The target was a bacterial transposase IS200-like domain-containing protein.

Target sequence: MLIKHRNSQRRIYLDNAVYFITFKTYGNFPYFKLPIFCDLFVEELMLCKTIKQFELYAYNVLYDHVHLLLKPRRKYNISKIIKSLKENASRDINYVITGRYNVGDTSTCRLHVRGFINECRKKFVNQYGTNQIHFPPFKWQQSFHDHVIRNEKDFANHYNYVVYNHQKHGLPENWKYTSLKP

Starting minibinder sequence: MVKENAKALGFTEEELEALLPWAREKMKRKAEEDREDGYSDEDESDFTENDVDLFVILLMILINLERKAAQ

Co-folded model of the target and the binder:
């Protein structure tokens, strides 16, 4: 059976719904073992939250995937939010890697993050230089997985899953890139 | 390109030859897990040998960083 995507199914946008979201790097490349990319991704997430005006309840950035718990607002559905987030993150991570933007990349206004991205680029070059190392370009796996939260118990279960997911994956106990507050 | 990166990162050809088949199997296993979870479309292309090379380059970079941090 040919289905467009369970993870990108169209016309299933519930008003006031809370979504549990997962998306992964292409090939499960563990790019987020580099704190520079974690820092950049979290900055992109917060900017996306501001621009797309969704409520963000939890996040965790694992080595090769991201979990979110969020609620869209009126103007932007879940697909538009995640597409924008993934595109902006991929574009800016690749700028940090290469120092260049691709000609065909669609960009949003970046004034709020421009200085941050340039600092990330500076740190990256300082650490990896332009010696004989070819750093692999960043790419997301297509689409994303979503689950609509059914009730308060389902919310609590997914909240805990998200904020502690680094423990399941053997990341450090003090993993910085979870939204769990100390 | 992968051989040049291995040399620059302090890996021998023997180490690289061990990493490549391991990476190929790991990428294949993870892709199978993703399909079983319904995350990705079955029609997505298989990984190329260039994809495997890039994956190994990233691993070697990460290992090199760990070696430097241990000093």
């Amino acid at each position: 059976m040919l289905i467009k995507h369970r993870n990108s199914q169209r016309r299933i946008y519930l008003d006031n719904a809370v979504y549990f979201i997962t998306f992964k790097t292409y090939g499960n490349f563990p790019y987020f073992k580099l704190p520079i990319f974690c820092d950049l991704f979290v900055e992109e997430l917060m900017l996306c939250k501001t621009i797309k005006q969704f409520e963000l309840y939890a996040y965790n950035v694992l080595y090769d995937h991201v979990h979110l718990l969020l609620k869209p607002r009126r103007k932007y559905n879940i697909s538009k939010i995640i597409k924008s987030l993934k595109e902006n993150a991929s574009r800016d991570i690749n700028y940090v890697i290469t120092g260049r933007y691709n000609v065909g990349d669609t960009s949003t206004c970046r004034l709020h993050v421009r200085g941050f991205i340039n600092e990330c680029r500076k740190k990256f070059v300082n650490q990896y230089g332009t010696n004989q190392i070819h750093f692999p370009p960043f790419k997301w796996q297509q689409s994303f997985h979503d689950h609509v939260i059914r009730n308060e118990k389902d919310f609590a279960n997914h909240y805990n899953y998200v904020v502690y997911n680094h423990q399941k994956h053997g990341l450090p106990e003090n993993w910085k890139y979870t939204s769990l507050k100390p | 390109m992968v051989k040049e990166n291995a040399k620059a990162l302090g890996f021998t050809e023997e180490e690289l030859e061990a990493l490549l088949p391991w990476a190929r199997e790991k990428m294949k296993r993870k892709a199978e897990e993703d399909r079983e979870d319904g995350y990705s479309d079955e029609d997505e292309s298989d990984f190329t040998e260039n994809d495997v090379d890039l994956f190994v380059i990233l691993l070697m970079i990460l290992i090199n960083l760990e070696r430097k941090a241990a000093q």

All structures and binding effects described here were computed, and none were measured.

## Mutant 1

The starting design, which served as the first template, received D51->E and L59->F. D51 had hydrogen-bonded to and rested against target Y26, while L59 only grazed target P30. Predicted affinity fell sharply, and the swaps were discarded. The mutant could not be placed reliably on the target. A longer acid may have misaligned the hydrogen bond, or the phenyl ring may have crowded the helix.

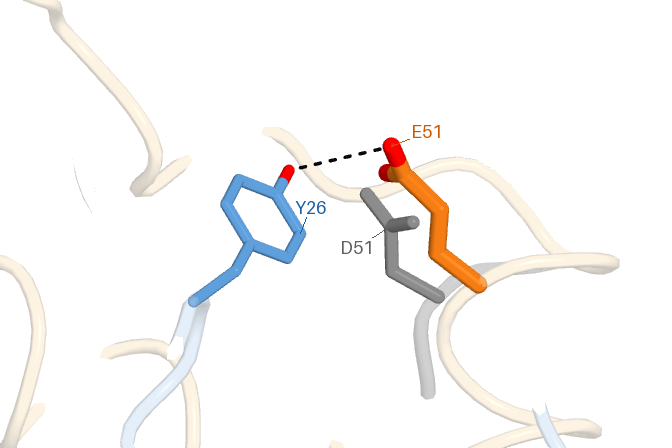
D51->E beside target Y26, with the old side chain in gray, the new one in orange and target residues in blue. Each close-up shows one of several predicted models, with close polar atoms joined by dashes; a bond that most other predictions lack is treated as absent in the text.

## Mutant 2

M1->K changed the terminal residue lying against target H134, and L54->Q changed a helix 4 residue touching target F29 and P136. The mutant was expected to bind about as well as the template, which was retained. Both new residues kept the same partners, probably because lysine and glutamine have enough aliphatic length to cover these surfaces.

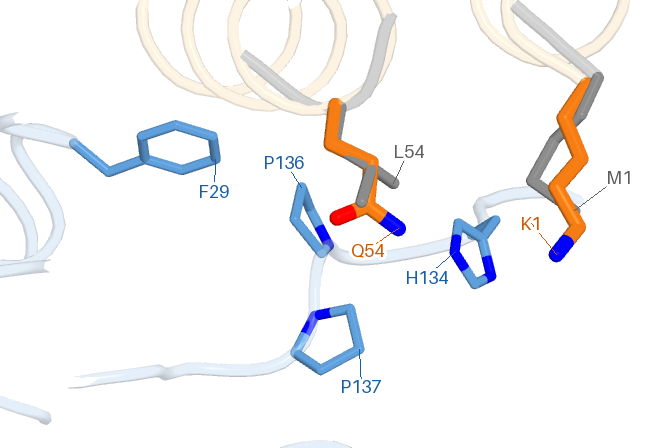
L54->Q and M1->K near target F29, H134 and P136.

## Mutant 3

N5->E was paired with Y39->Q. N5, in helix 1, had touched target I133 and H134 and hydrogen-bonded to the H134 backbone. Loop residue Y39 had lain against target T22, K24 and H145, with hydrogen bonds to target N7 and the K24 backbone. The pair appeared to disfavor predicted binding and was dropped. E5 preserved its contacts, whereas Q39 merely brushed target H145, making loss of the ring the likelier cause.

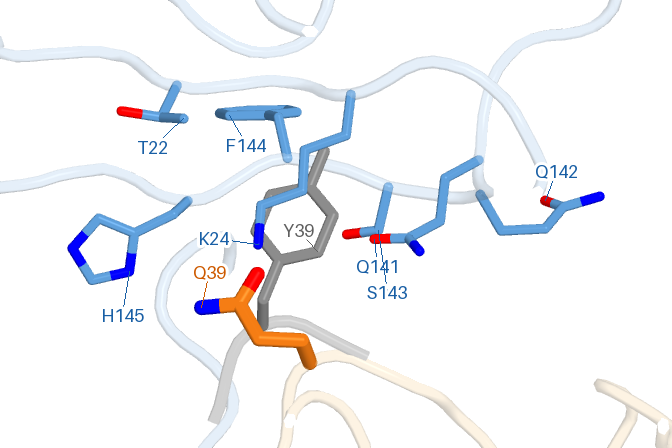
Y39->Q near target T22, K24 and H145.

## Mutant 4

The swaps were F47->I, I57->V and I61->Y. Loop residue F47 had covered target Y26 and G27. In helix 4, I57 had met target P136, and I61 target Y128, I133 and F135. Modelled binding became much worse, so the template stood. V57 kept its contact, but I47 had no stable partner, and Y61 traded target I133 for L34. Binder N5 also stopped packing against target H134. A missing ring at 47 and excess bulk at 61 were both plausible causes.

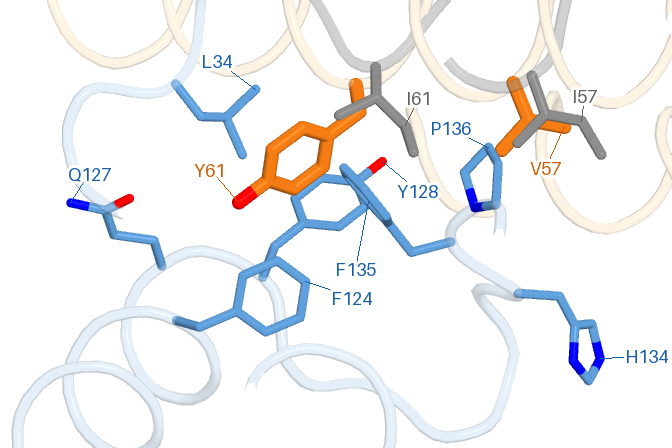
I61->Y and I57->V near target L34, Y128, F135 and P136.

## Mutant 5

G38->N replaced a loop glycine that skimmed target N7, and F47->H altered the ring on target Y26 and G27. The computed result was a loss, and neither swap was kept. N38 found no lasting contact, and H47 only grazed target G27. Histidine was probably too small and polar to replace phenylalanine, although removing glycine could also have strained the loop.

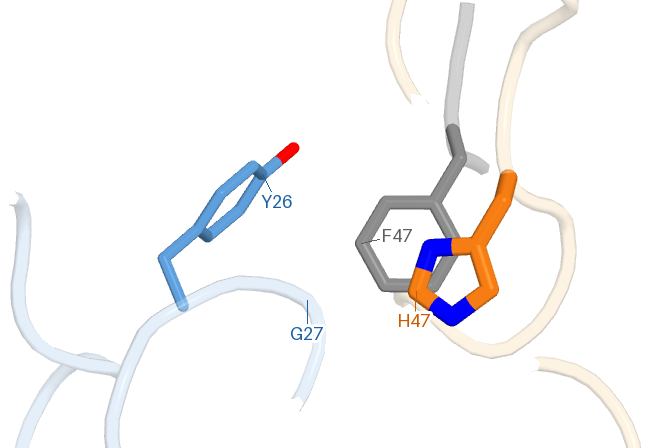
F47->H beside target Y26 and G27.

## Mutant 6

D34->N and D37->E both lay in helix 2. D34 had formed a salt bridge with target K24 and a hydrogen bond with target N28, while D37 had no consistent partner. Predicted affinity increased, and this mutant became the template. N34 hydrogen-bonded to both target residues, and E37 took over the salt bridge. The longer acid seemingly reached a lysine that aspartate at 37 could not, allowing two side chains to hold it.

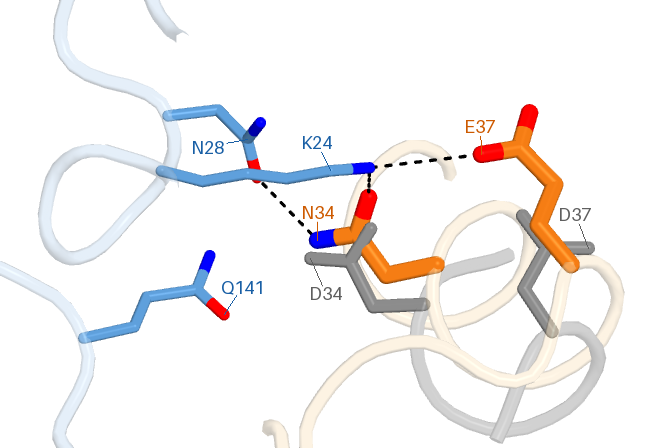
D34->N and D37->E near target K24 and N28.

## Mutant 7

M1->N, N34->H and Y39->D were combined. M1 had touched target H134, N34 had bonded to target K24 and N28, and Y39 had covered target T22, K24 and H145. The mutant was expected to fall far short of the template and was set aside. N1 and D39 made no persistent contacts, H34 held only target K24, and binder F47 slipped off target Y26. Even with a lysine nearby, an acid seemed a poor substitute for the ring at 39.

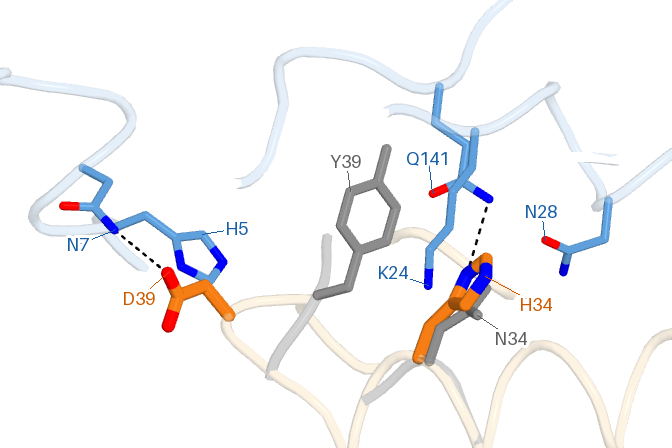
Y39->D and N34->H near target K24 and N28, with the old binder superposed on the new pose.

## Mutant 8

Y39->K replaced the same ring, while L62->Y changed a helix 4 leucine resting on target K33 and L34. Together they appeared to disfavor predicted binding strongly, and both were rejected. K39 still touched target H145 but brought a positive charge close to target K24. Y62 left target L34 and hydrogen-bonded to the backbone of target P30 and Y31. These bonds probably could not offset the repulsion and lost packing.

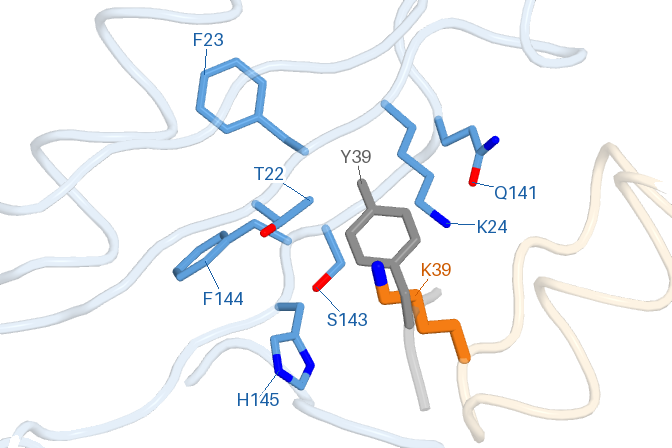
Y39->K near target T22, K24 and H145.

## Mutant 9

N5->E was tested with K30->H. N5 had touched target I133 and bonded to the backbone of target H134, and K30, in helix 2, had leaned on target N28. Modelled binding was essentially unchanged, as was the template. Both replacements kept these contacts, and E5 also packed against target H134. This tolerance further implicated Y39->Q in mutant 3.

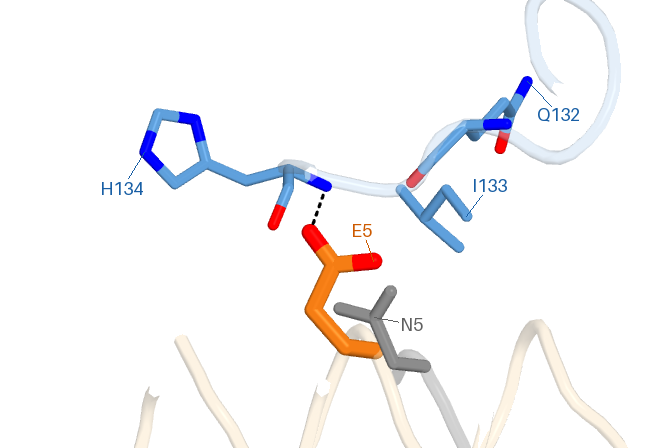
N5->E beside target I133 and H134.

## Mutant 10

M1->K accompanied L54->A and L58->Q. M1 had touched target H134, L54 target F29 and P136, and L58 target F29, P30, Y31, F135 and P136. The computed loss was large, and the swaps were abandoned. No dependable pose emerged. Because M1->K had been tolerated in mutant 2, the likelier explanation was that shortening one leucine and making the other polar undermined the hydrophobic center of the interface.

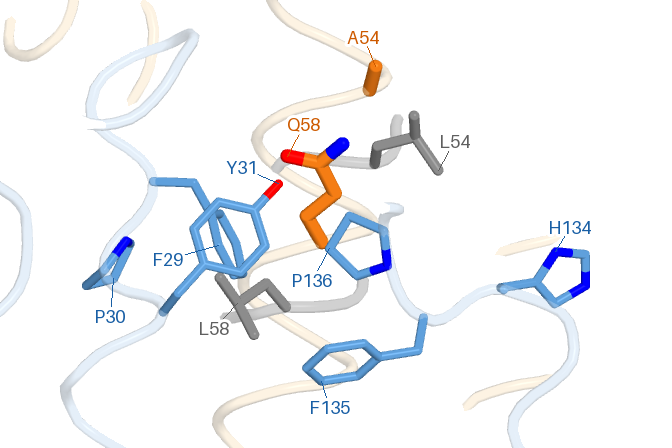
L58->Q and L54->A near target F29, P30, Y31, F135 and P136.

## Mutant 11

The swaps were M1->K, S40->T and M60->Q. M1 had lain on target H134, loop residue S40 had brushed target Q141, and M60, in helix 4, had no regular target contact. Predicted affinity dropped steeply, leaving the template in place. The pose was again uncertain, and the old contacts did not explain why. An effect on the binder's own fold was possible.

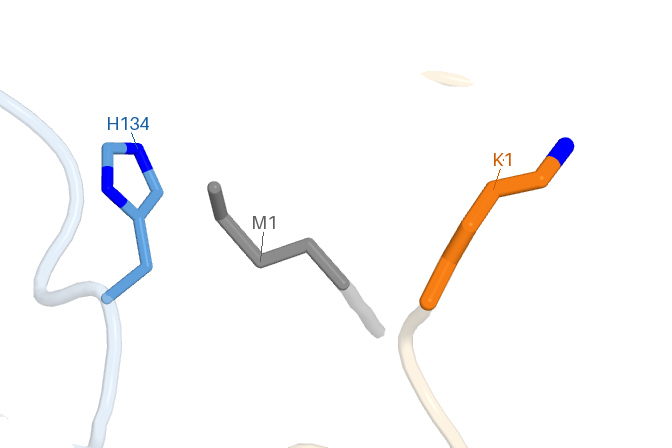
M1->K beside target H134.

## Mutant 12

Y39->F, E44->Q and L54->Q were made together. Y39 had covered target T22, K24 and H145, E44 in helix 3 had no stable partner, and L54 had touched target F29 and P136. The mutant was expected to bind better than the template and replaced it. F39 added target F144 to the ring's contacts, Q44 hydrogen-bonded to target Q141, and Q54 kept the leucine's partners. Binder D43 also engaged target Q141 and Q142. The gain plausibly came from closer seating of the loop and helix 3, though no swap was isolated.

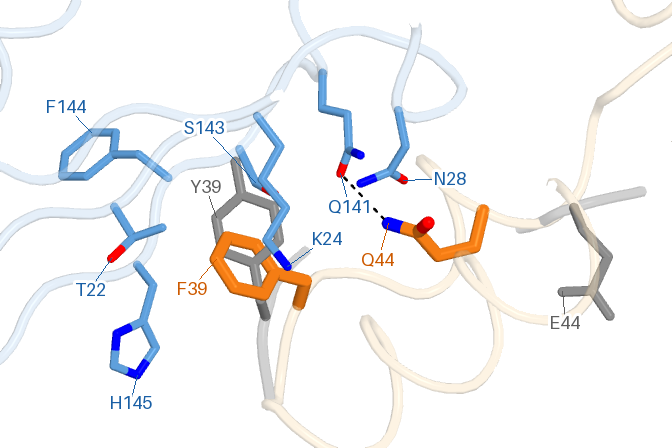
Y39->F and E44->Q near target T22, K24, Q141, F144 and H145.

## Mutant 13

This mutant carried M27->L, M60->A and L65->E. M27, in helix 2, had grazed target G27 and F29, M60 had no lasting target contact, and L65, late in helix 4, had rested on target Y128. The set appeared to weaken predicted binding and was not retained. L27 packed more closely, and E65 added a hydrogen bond to target Q127, but binder F55 lost target P30. A60 remained off the target, so the cost may have lain in the binder's internal packing.

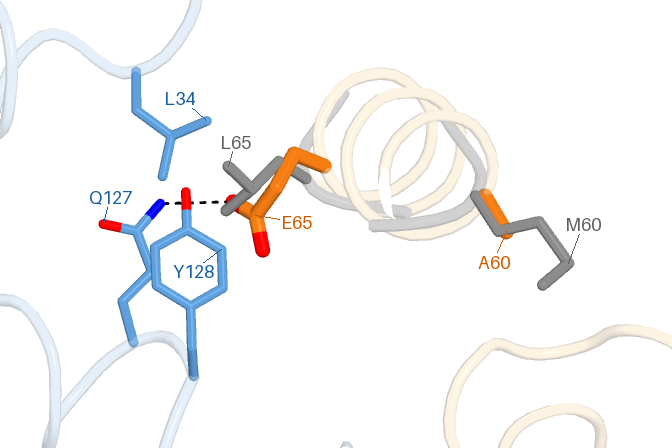
L65->E and M60->A, with target L34, Q127 and Y128.

## Mutant 14

S40->V changed a residue skimming target S143, and Q44->E reversed an earlier swap at the residue bonded to target Q141. Modelled binding worsened, and the template was kept. Neither new residue held a contact, and binder D43 lost its grip on target Q141 and Q142. This suggested that a neutral amide at 44 helped position the neighboring acid, although V40 may have contributed.

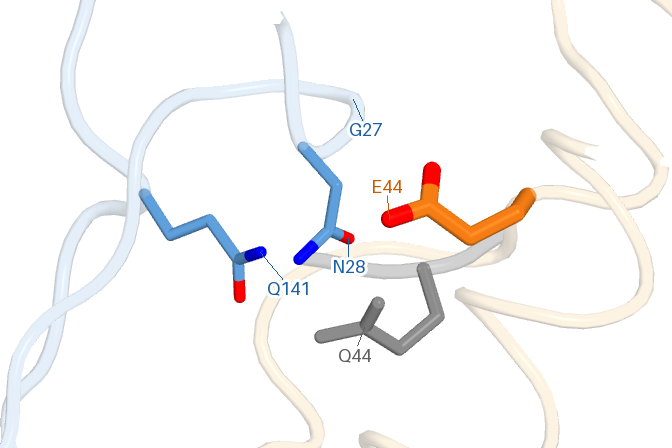
Q44->E near target N28 and Q141.

## Mutant 15

D43->L, L58->T and L65->I were combined. D43 had touched target Q141 and hydrogen-bonded to target Q142 and S143. L58 had contacted target F29, P30, Y31 and F135, and L65 target Y128. The computed outcome was a large loss, and none was adopted. I65 kept its partner, but L43 disengaged, T58 reached only target P30, and binder Q44 lost its hydrogen bond. A polar anchor and the hydrophobic center had probably both been weakened.

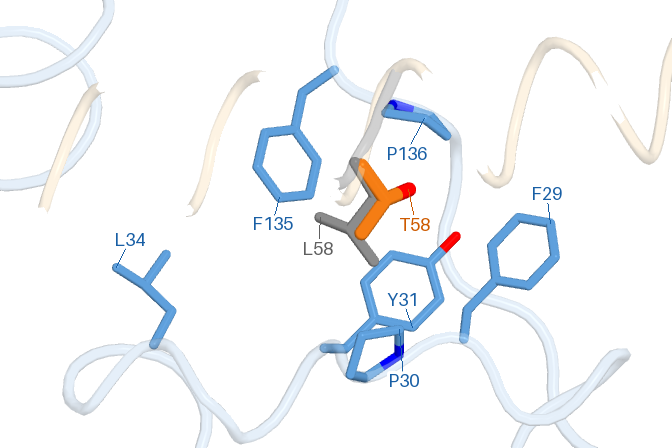
L58->T near target F29, P30, Y31 and F135.

## Mutant 16

The swaps were N5->L, I57->V and L65->S, at residues that had contacted target H134, P136 and Y128, respectively. Predicted affinity was roughly maintained, and the template stayed. L5 still touched target H134 without the hydrogen bond, V57 reached target H134 as well as P136, and S65 bonded to target Q127. Binder L9 and I61 both lost target I133. Small gains and losses at the rim seemed to cancel.

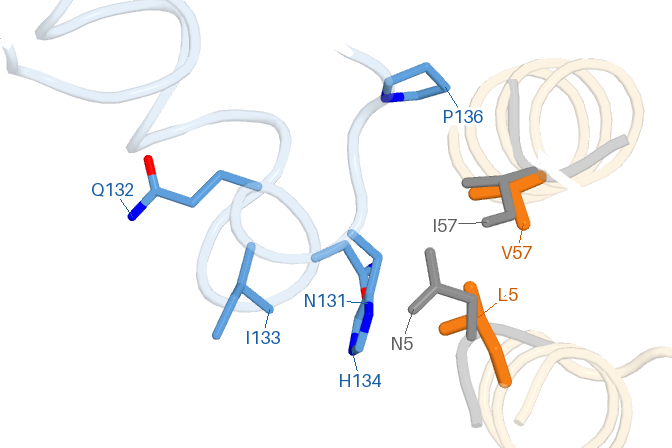
N5->L and I57->V near target I133, H134 and P136.

## Mutant 17

A8->Y, M27->Y and L58->W each introduced a large ring. A8, in helix 1, had touched target Q132, M27 had grazed target G27 and F29, and L58 had sat among target F29, P30, Y31 and F135. The mutant was expected to bind far less well than the template and was discarded. Y8 and Y27 touched target Q132 and G27, respectively, and W58 additionally reached target L34, F37 and P136. However, binder D43 lost its hydrogen bonds to target S143, suggesting that the added bulk displaced the binder.

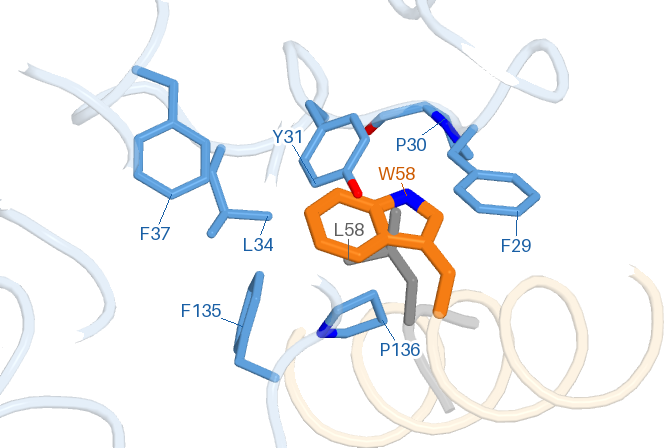
L58->W among target F29, P30, Y31, L34, F37, F135 and P136.

## The final design

Mutant 12 was the best overall, carrying D34->N, D37->E, Y39->F, E44->Q and L54->Q. Its interface was modelled with confidence, and its predicted binding far exceeded that of the starting design.

Final sequence: MVKENAKALGFTEEELEALLPWAREKMKRKAEENREEGFSDEDQSDFTENDVDQFVILLMILINLERKAAQ

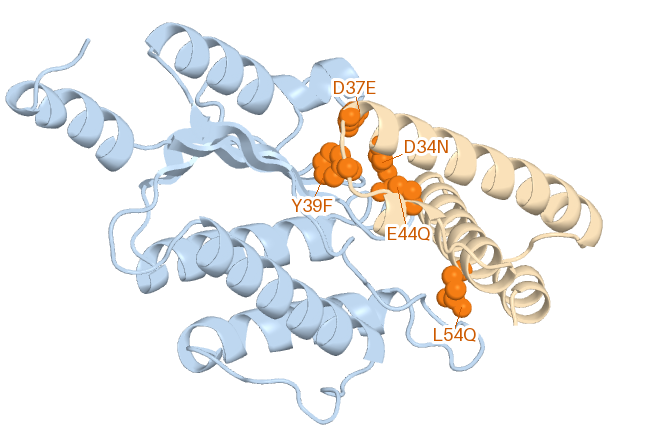
The final complex, with the target in pale blue, the binder in pale orange and side chains differing from the start as orange spheres.

The predictions favored a hydrophobic helix 4 face, built from F55, L58, I61 and L62, against target F29, P30, Y31, L34 and F135. Binder positions 39 and 47 were best served by phenyl rings, the first on target T22, K24, F144 and H145 and the second on target Y26 and G27. The preferred polar contacts were an amide at 34 and glutamate at 37 for target K24, aspartate at 43 and glutamine at 44 for target Q141 to S143, and aspartate at 51 for target Y26. Binder positions 5, 30, 54, 57 and 65 tolerated some variation.

Because the swaps came in groups, individual preferences remained inferences. On that basis, the predictions argued against a charged or polar replacement for the ring at 39, smaller residues at 47, polar or oversized residues at 58, tyrosine at 61 or 62, and replacing M60 merely because it made no steady contact with the target.